# Nanobody substitutions at the helical face of a LemA family protein

A glutamate on one of the target's helices sat at the centre of this site, where it accepted hydrogen bonds from the backbone of the binder's CDR3 loop. The target was a LemA family protein from Thermodesulfobacteriota, and the binder was a nanobody of 120 residues. All structures and binding outcomes described here were computed, not measured.

Target sequence: MTKRWLWVPVWLCLVPALTGCGYNAMQQQEEAVFKAWADVEATLQRRSDLIANLVETVKAYAAHEQQTLQQVVEARAGAGAVKLSPEELAKPGAMERLRHAQGELSSALSRLMVVVENYPDLKANQNFLDLQNQLEGTENRINVARRRYNQAVETFNGSIRRFPNSLTNSFMLHLERKEYFKAEEGAKSAPKVKF

Starting nanobody: QVQLQESGGGLVQPGGSLRLSCAASGSISSINLMGWYRQTPGNQRELVATITTDGTTNYADSLKGRFTISRENAENTVYLQMNSLKPEDTAIYYCKYRPFGEYAILPDYWGQGTQVTVSS

The two are predicted to dock like this:
Amino acid sequence: MTKRWLWVPVWLCLVPALTGCGYNAMQQQEEAVFKAWADVEATLQRRSDLIANLVETVKAYAAHEQQTLQQVVEARAGAGAVKLSPEELAKPGAMERLRHAQGELSSALSRLMVVVENYPDLKANQNFLDLQNQLEGTENRINVARRRYNQAVETFNGSIRRFPNSLTNSFMLHLERKEYFKAEEGAKSAPKVKF
Amino acid sequence: QVQLQESGGGLVQPGGSLRLSCAASGSISSINLMGWYRQTPGNQRELVATITTDGTTNYADSLKGRFTISRENAENTVYLQMNSLKPEDTAIYYCKYRPFGEYAILPDYWGQGTQVTVSS
């Protein structure tokens, strides 16, 4: 008769304790990291698509620049090959591989833009100008997505270290810290007085 | 924000040499293109030379061999060595800086220009 009543107080204490220990919250925060990362990947894919269109536009005006164009095509393929699984977001070197591959693409683009300077008709082409403007816009969109990802990572990483969540994580969930998607270390500015 | 400081212009006799410099300060991207353009009155700016952070150079065909561009990445400074100067090289020389963001091409920045005059 009274056995079901004795378990009701236990269940009432257990549910608040689990929510107070952060069991569900840490998992929700991890999912927020994964969602924010998917947004980062979508913005990087958009950049990759714009670069493919840029290459085709430049090829129409500067067919002789095959080596430079091929370098961009290869760097784009290399950047696209670096896809981070949810598990890889916790791995120390994986984010640096992504940043390196994207940096190689940026370098190849800069070399292509050197070549473009020799083609005034291309520089005046409306399709080229539209693609350049859209590429300029992707920096802001990627940076917004990156900041949202890093905010989610900060919340998650901080959450799994704080008492009592840290005990729950150590004994039950075993969640790992996620790597930040860091911006390029601050702009390298020349000291103004070094001229 | 990026500020460009040009120097090295002036008056020189035909056959002489000048060395232009341009120092970029402020928020400088790790990957960028710097270079020189020139403009005479009533004409559009024309390419002289550009150089990327990794050292890739580009020159206007008519100036190849007489002008040499170089850069000092640690100081974000680009140099244009102009040799065998001719009266037709007289122009205002502008420094250009094009940053590349981590993921995008960003707008150009231009210096105020430095006058180069080649006259007998």

Residues are numbered sequentially along each chain, without an antibody numbering scheme. The central glutamate was the target's E139, and its backbone partners were the binder's E102, Y103 and A104. A second target glutamate, E117, formed salt bridges with the binder's K96 and R98, while the target's M113 and V114 offered a nonpolar surface. Each round altered the working design, meaning the best design up to that point, and was compared with it.

## Round 1: D54->Y

D54->Y seemed to diminish predicted affinity sharply. In CDR2, D54 had formed a salt bridge with the target's R111. Tyrosine removed the negative charge and added a bulky ring, either of which could have been costly. The variant had no reliable pose in which to examine new contacts, and it was discarded.

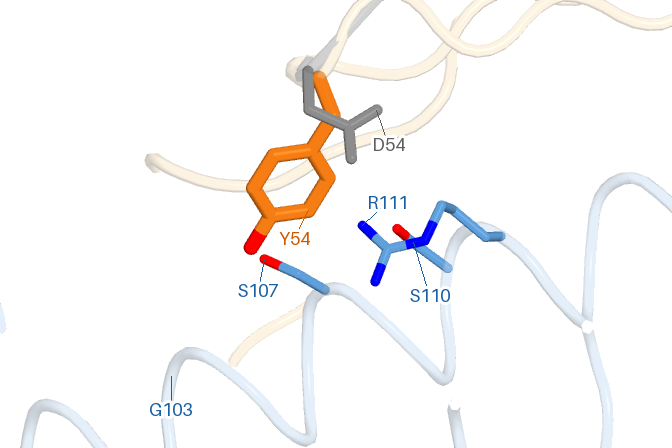
D54->Y overlaid on the earlier pose near the target's S107, S110 and R111, with the old side chain gray, the new one orange and target residues blue. Only one of the repeated predictions is pictured each time, with dashes for its possible hydrogen bonds; a bond that most other predictions lack is treated as absent in the text.

## Round 2: S30->I and Y103->K

Against the working design, the variant with S30->I and Y103->K was predicted to bind far more weakly. S30 in CDR1 had hydrogen-bonded to the target's E184, which an isoleucine side chain cannot do. Y103 had rested against the target's L44, R47, Q102, I142 and F181, and lysine would replace that broad ring with a positive charge near R47. The variant could not be placed with confidence, and the loss could not be assigned to either substitution.

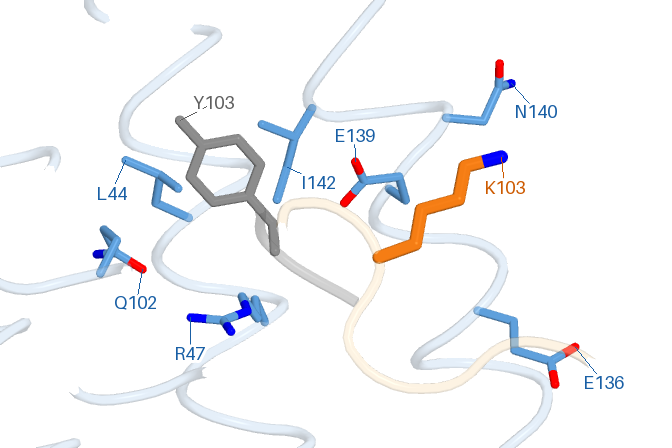
Y103->K overlaid on the earlier pose among the target's L44, R47, E139 and I142.

## Round 3: F100->W

The effect of F100->W on predicted binding was a large reduction. F100, in CDR3, had lain against the target's S110 and M113. Tryptophan kept the aromatic character, yet no dependable pose emerged, suggesting that its larger ring fitted this helix surface poorly.

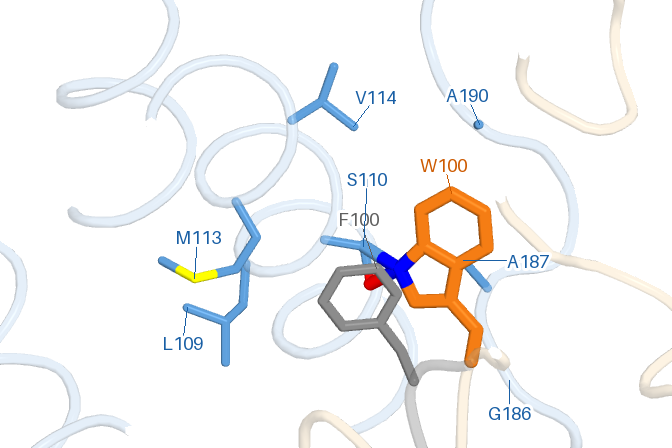
F100->W beside the target's L109, S110, M113 and V114.

## Round 4: F100->N and I105->Y

The model suggested that F100->N with I105->Y left affinity much lower than before. Both original CDR3 side chains had touched the target's M113, whose flexible, nonpolar side chain suits hydrophobic partners. Making one neighbour small and polar and the other bulkier may have spoiled that fit, although the variant's position remained uncertain.

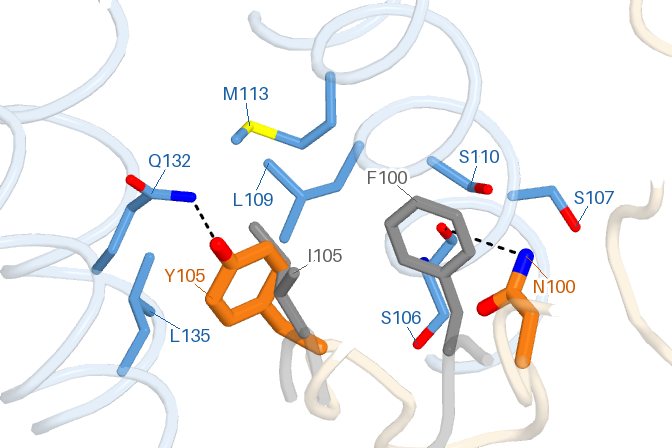
F100->N and I105->Y near the target's S110, M113 and L135.

## Round 5: F100->N

With F100->N alone, the binder appeared to bind less tightly in the prediction, and again lacked a trustworthy pose. Asparagine probably could not replace the phenyl ring's packing on the target's S110 and M113. The decline was smaller than in round 4, which implied that I105->Y had added harm there. The working design kept F100.

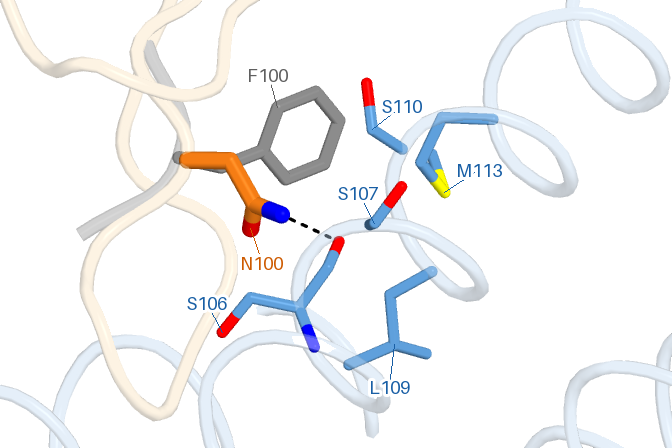
F100->N beside the target's L109, S110 and M113.

## Round 6: Y59->W and Y103->W

Y59->W with Y103->W seemed to lower computed affinity. Y59 in CDR2 had only grazed the target's N118, whereas Y103 had packed extensively and made backbone hydrogen bonds to the target's R47 and E139. A larger ring at 103 might have displaced that backbone, but there was no convincing pose, and neither substitution was tested alone.

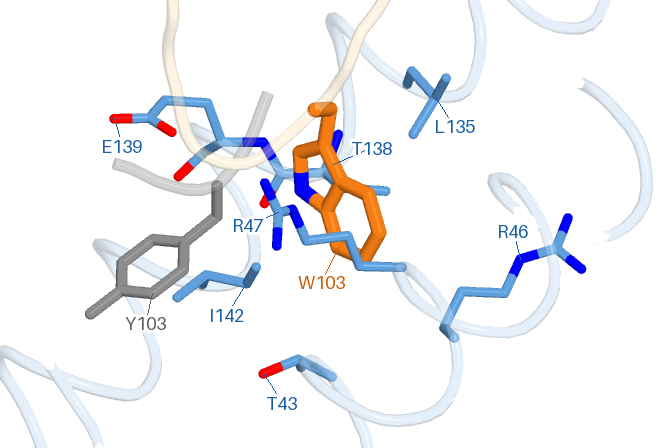
Y103->W overlaid on the earlier pose near the target's R47, E139 and I142.

## Round 7: S27->Y and F100->L

The variant carrying S27->Y and F100->L was predicted to be a much weaker binder than the working design. S27 in CDR1 had made only glancing contact with the target's A187. Leucine at 100 remained hydrophobic but lacked the flat ring that had covered the target's S110 and M113. With no credible pose, either that change of shape or the added bulk at 27 could have been responsible.

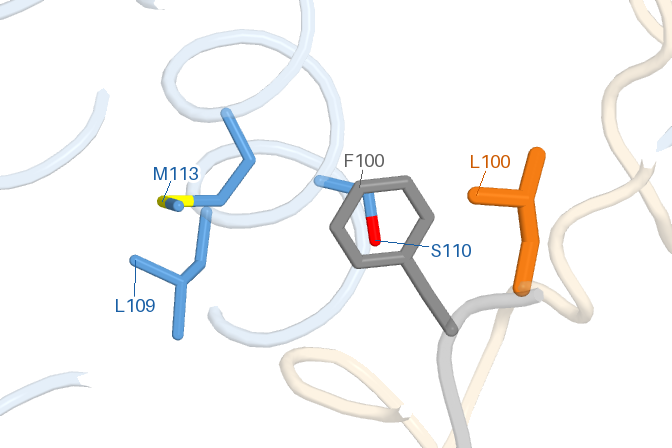
F100->L facing the target's L109, S110 and M113.

## Round 8: D54->W and A104->L

Modelled binding fell steeply with D54->W and A104->L. As in round 1, the binder gave up the charge that paired with the target's R111. A104 had sat against the target's E136 and E139 while its backbone bonded to E139, so leucine may have crowded a close approach. No pose was firm enough to distinguish these explanations.

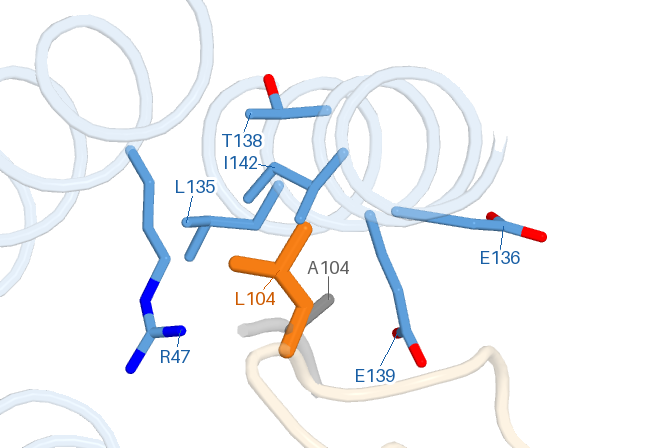
A104->L among the target's L135, E136, E139 and I142.

## Round 9: S30->K and A104->H

According to the model, S30->K with A104->H left affinity far below that of the working design. Lysine might in principle have paired with the target's E184, the former partner of S30, but histidine brought a ring to the spot where alanine had nestled against the target's E139. Crowding was again plausible but unproven, since the complex was not confidently modelled. The starting sequence remained the working design.

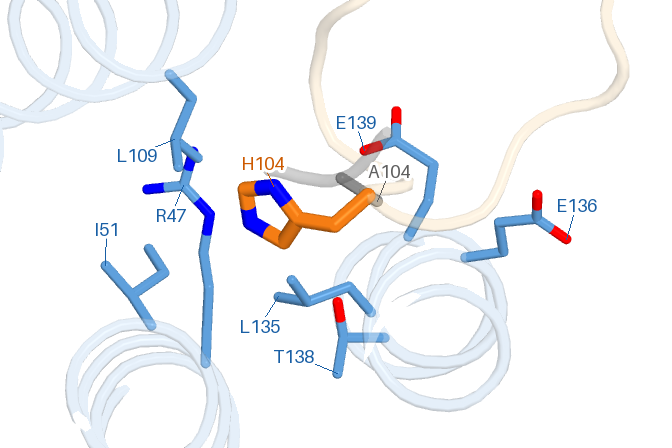
A104->H overlaid on the earlier pose near the target's L135, E136 and E139.

## Round 10: N58->H

With N58->H, the binder was predicted to hold the target more tightly. N58 in CDR2 had packed on the target's V114 and hydrogen-bonded to its backbone and to the target's N118. Histidine lost the backbone bond but kept the other contacts and also packed against N118. An imidazole ring offers both a flat face and polar nitrogens, which probably suited this partly polar patch. H58 entered the working design.

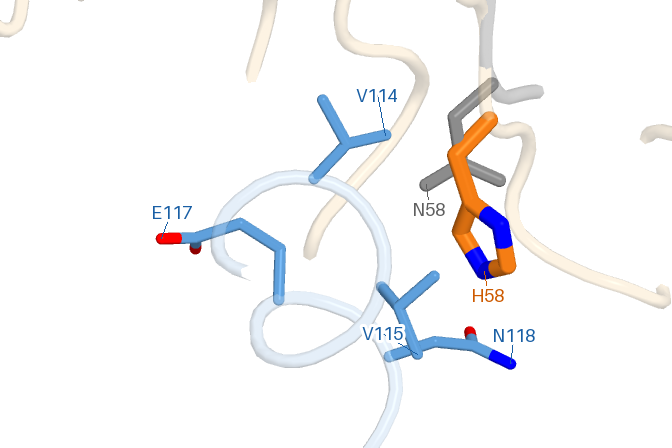
N58->H beside the target's V114, E117 and N118.

## Round 11: I31->G and I105->P

I31->G with I105->P seemed to enhance predicted affinity. I31 in CDR1 had leaned on the target's S106 and S107, while glycine merely brushed the target's F195. At 105, proline retained isoleucine's contacts with the target's L109 and M113 and exchanged E136 for L135. Its ring may have stiffened CDR3 while preserving nonpolar packing.

The pose also shifted. The binder's T52 and D54 reached the target's F195, while its L47 left the target's E117, its H58 left V114, and the D54 salt bridge to R111 disappeared. The binder's K96 also approached the target's like-charged K123. Neither substitution could be credited alone, and both were carried forward.

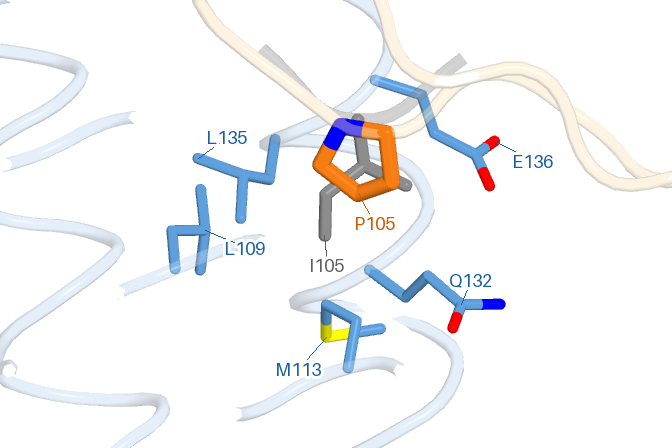
I105->P against the target's L109, M113, L135 and E136.

## Round 12: E102->H and L106->K

Compared with the working design, the E102->H and L106->K variant bound far more weakly in the model. Histidine preserved the backbone hydrogen bonds at 102 but lost glutamate's salt bridge with the target's R146, along with its packing on the target's like-charged E184. L106 had packed on the target's E139, whereas lysine only skimmed E136 and E139. The pose moved, and the binder's T52 and D54 came away from the target's F195. The lost salt bridge was a plausible cause, though not an isolated one, and the pair was dropped.

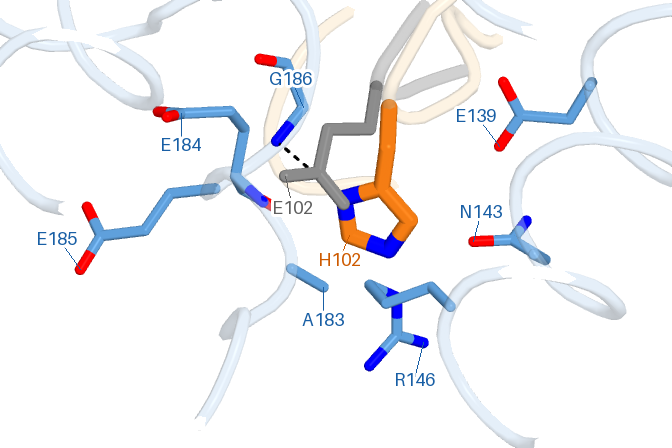
E102->H near the target's E139, R146, A183 and E184.

## Round 13: S30->A and A104->P

S30->A with A104->P greatly reduced predicted binding and left the pose unresolved. By then S30 had no steady contact with the target, but A104 packed on the target's L135 and still bonded to E139 through its backbone. Proline has no amide hydrogen to donate, so the loss of that bond was the likelier explanation.

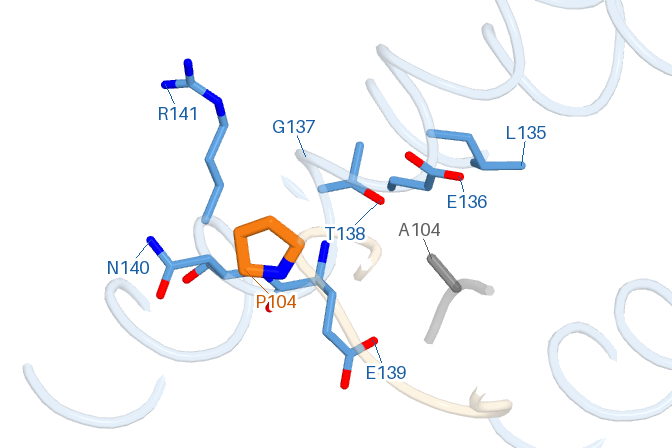
A104->P overlaid on the earlier pose near the target's L135, E136 and E139.

## Round 14: F100->L and G101->R

The model put affinity much lower after F100->L and G101->R. F100 had been packing on the target's S110 and F195, and G101 lay just within reach of its E139 and V193. Arginine might have attracted E139, but it also added bulk and restricted the backbone more than glycine. No reliable pose was found. The result fitted a preference for phenylalanine at 100 without isolating it.

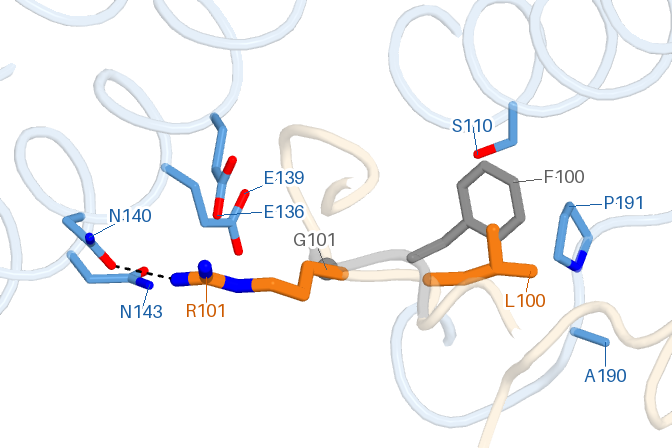
F100->L and G101->R near the target's S110, E139 and N143.

## Round 15: T56->I

With T56->I, the binder was expected to bind less tightly. Threonine in CDR2 had scarcely reached the target's F195. Isoleucine packed against that ring, but the binder's D54 lost its own contact with it. The contacts did not clearly explain the decline, and T56 was retained.

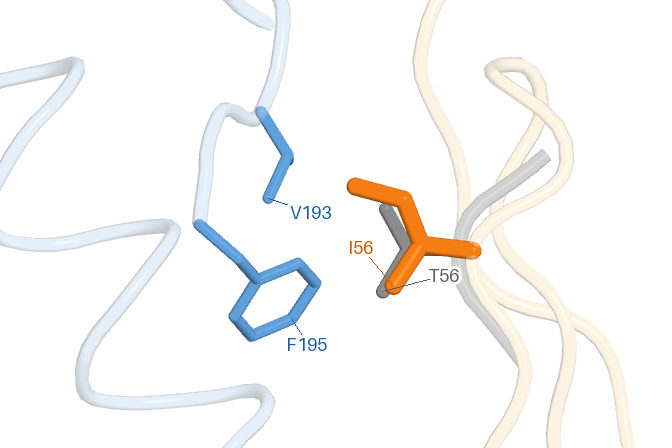
T56->I beside the target's V193 and F195.

## Round 16: N32->I and L106->K

N32->I with L106->K appeared to raise computed affinity. N32 in CDR1 had made slight contact with the target's F195, whereas isoleucine settled on the target's S110 and V114. Lysine at 106 again traded packing on the target's E139 for marginal contact with E136 and E139. As the pose shifted, the binder's L33 gained contact with the target's E117, and its M34 and T53 took over F195 from T52, D54 and F100.

New hydrophobic packing at 32 was a reasonable explanation, although lysine's charge near the glutamates might also have helped. Both substitutions were kept. The result also pointed to E102->H as the more likely liability in round 12.

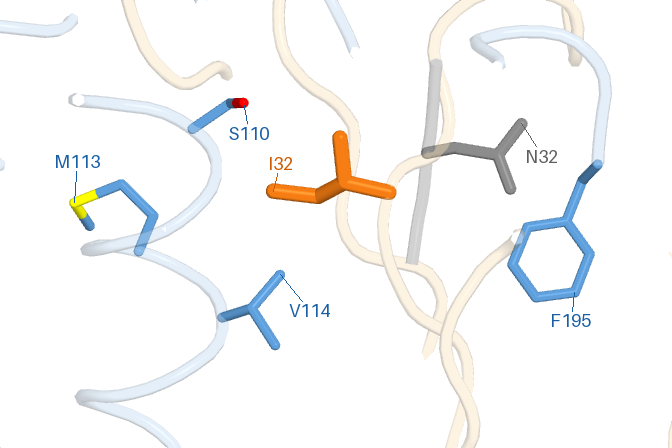
N32->I near the target's S110, M113, V114 and F195.

## Round 17: P105->G

The P105->G variant was predicted to bind far more weakly than the working design. Proline had packed against the target's M113, L135 and E136. Glycine removed that surface and freed the backbone, and either change could account for the absence of a well-defined pose. P105 stayed.

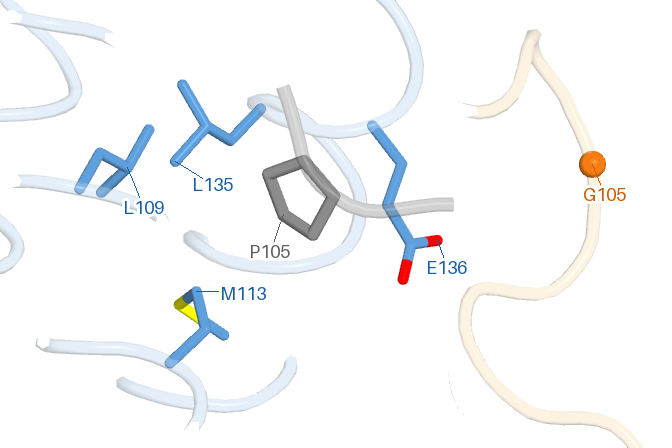
P105->G facing the target's L109, M113, L135 and E136.

## The final design

The best design came from round 16 and carried I31->G, N32->I, N58->H, I105->P and L106->K. It was predicted to bind far better than the starting nanobody, with a confidently modelled interface.

Final nanobody: QVQLQESGGGLVQPGGSLRLSCAASGSISSGILMGWYRQTPGNQRELVATITTDGTTHYADSLKGRFTISRENAENTVYLQMNSLKPEDTAIYYCKYRPFGEYAPKPDYWGQGTQVTVSS

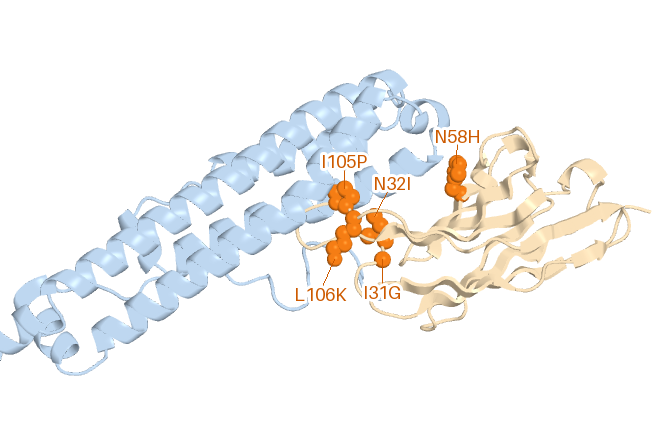
The whole final complex, with the target pale blue, the binder pale orange and the side chains that differ from the start shown as orange spheres.

## What this target wants from a binder

The predictions favored a CDR3 whose backbone at 102 to 104 could hydrogen-bond to the target's E139. In the final model, E102 supplied a negative charge for the target's R146, Y103 laid a ring against the target's R47, I142 and N143, and A104 kept a small side chain and a free amide. Every variant that changed these binder positions fared worse, though each also carried another substitution.

Along the target's L109, S110, M113, V114 and L135, the predictions favored nonpolar side chains of the right shape: phenylalanine at binder position 100, proline at 105 and probably isoleucine at 32. Histidine at 58 suited the target's N118. The target's E117 paired with the binder's K96, R98 and Y37, and its F195 with the binder's M34, T53 and R71, although none of those residues was varied. G31 and K106 arrived in successful pairs, so their individual value remained unknown.

The clearest substitutions to avoid were tryptophan or asparagine at 100, glycine at 105, isoleucine at 56 and, in the starting pose, tyrosine at 54. Bulk or proline at 104 was also suspect. Overall, the predictions favored close-fitting side chains that preserved the approach to E139, and every attempt to introduce a new tyrosine or tryptophan came in a variant that fared worse.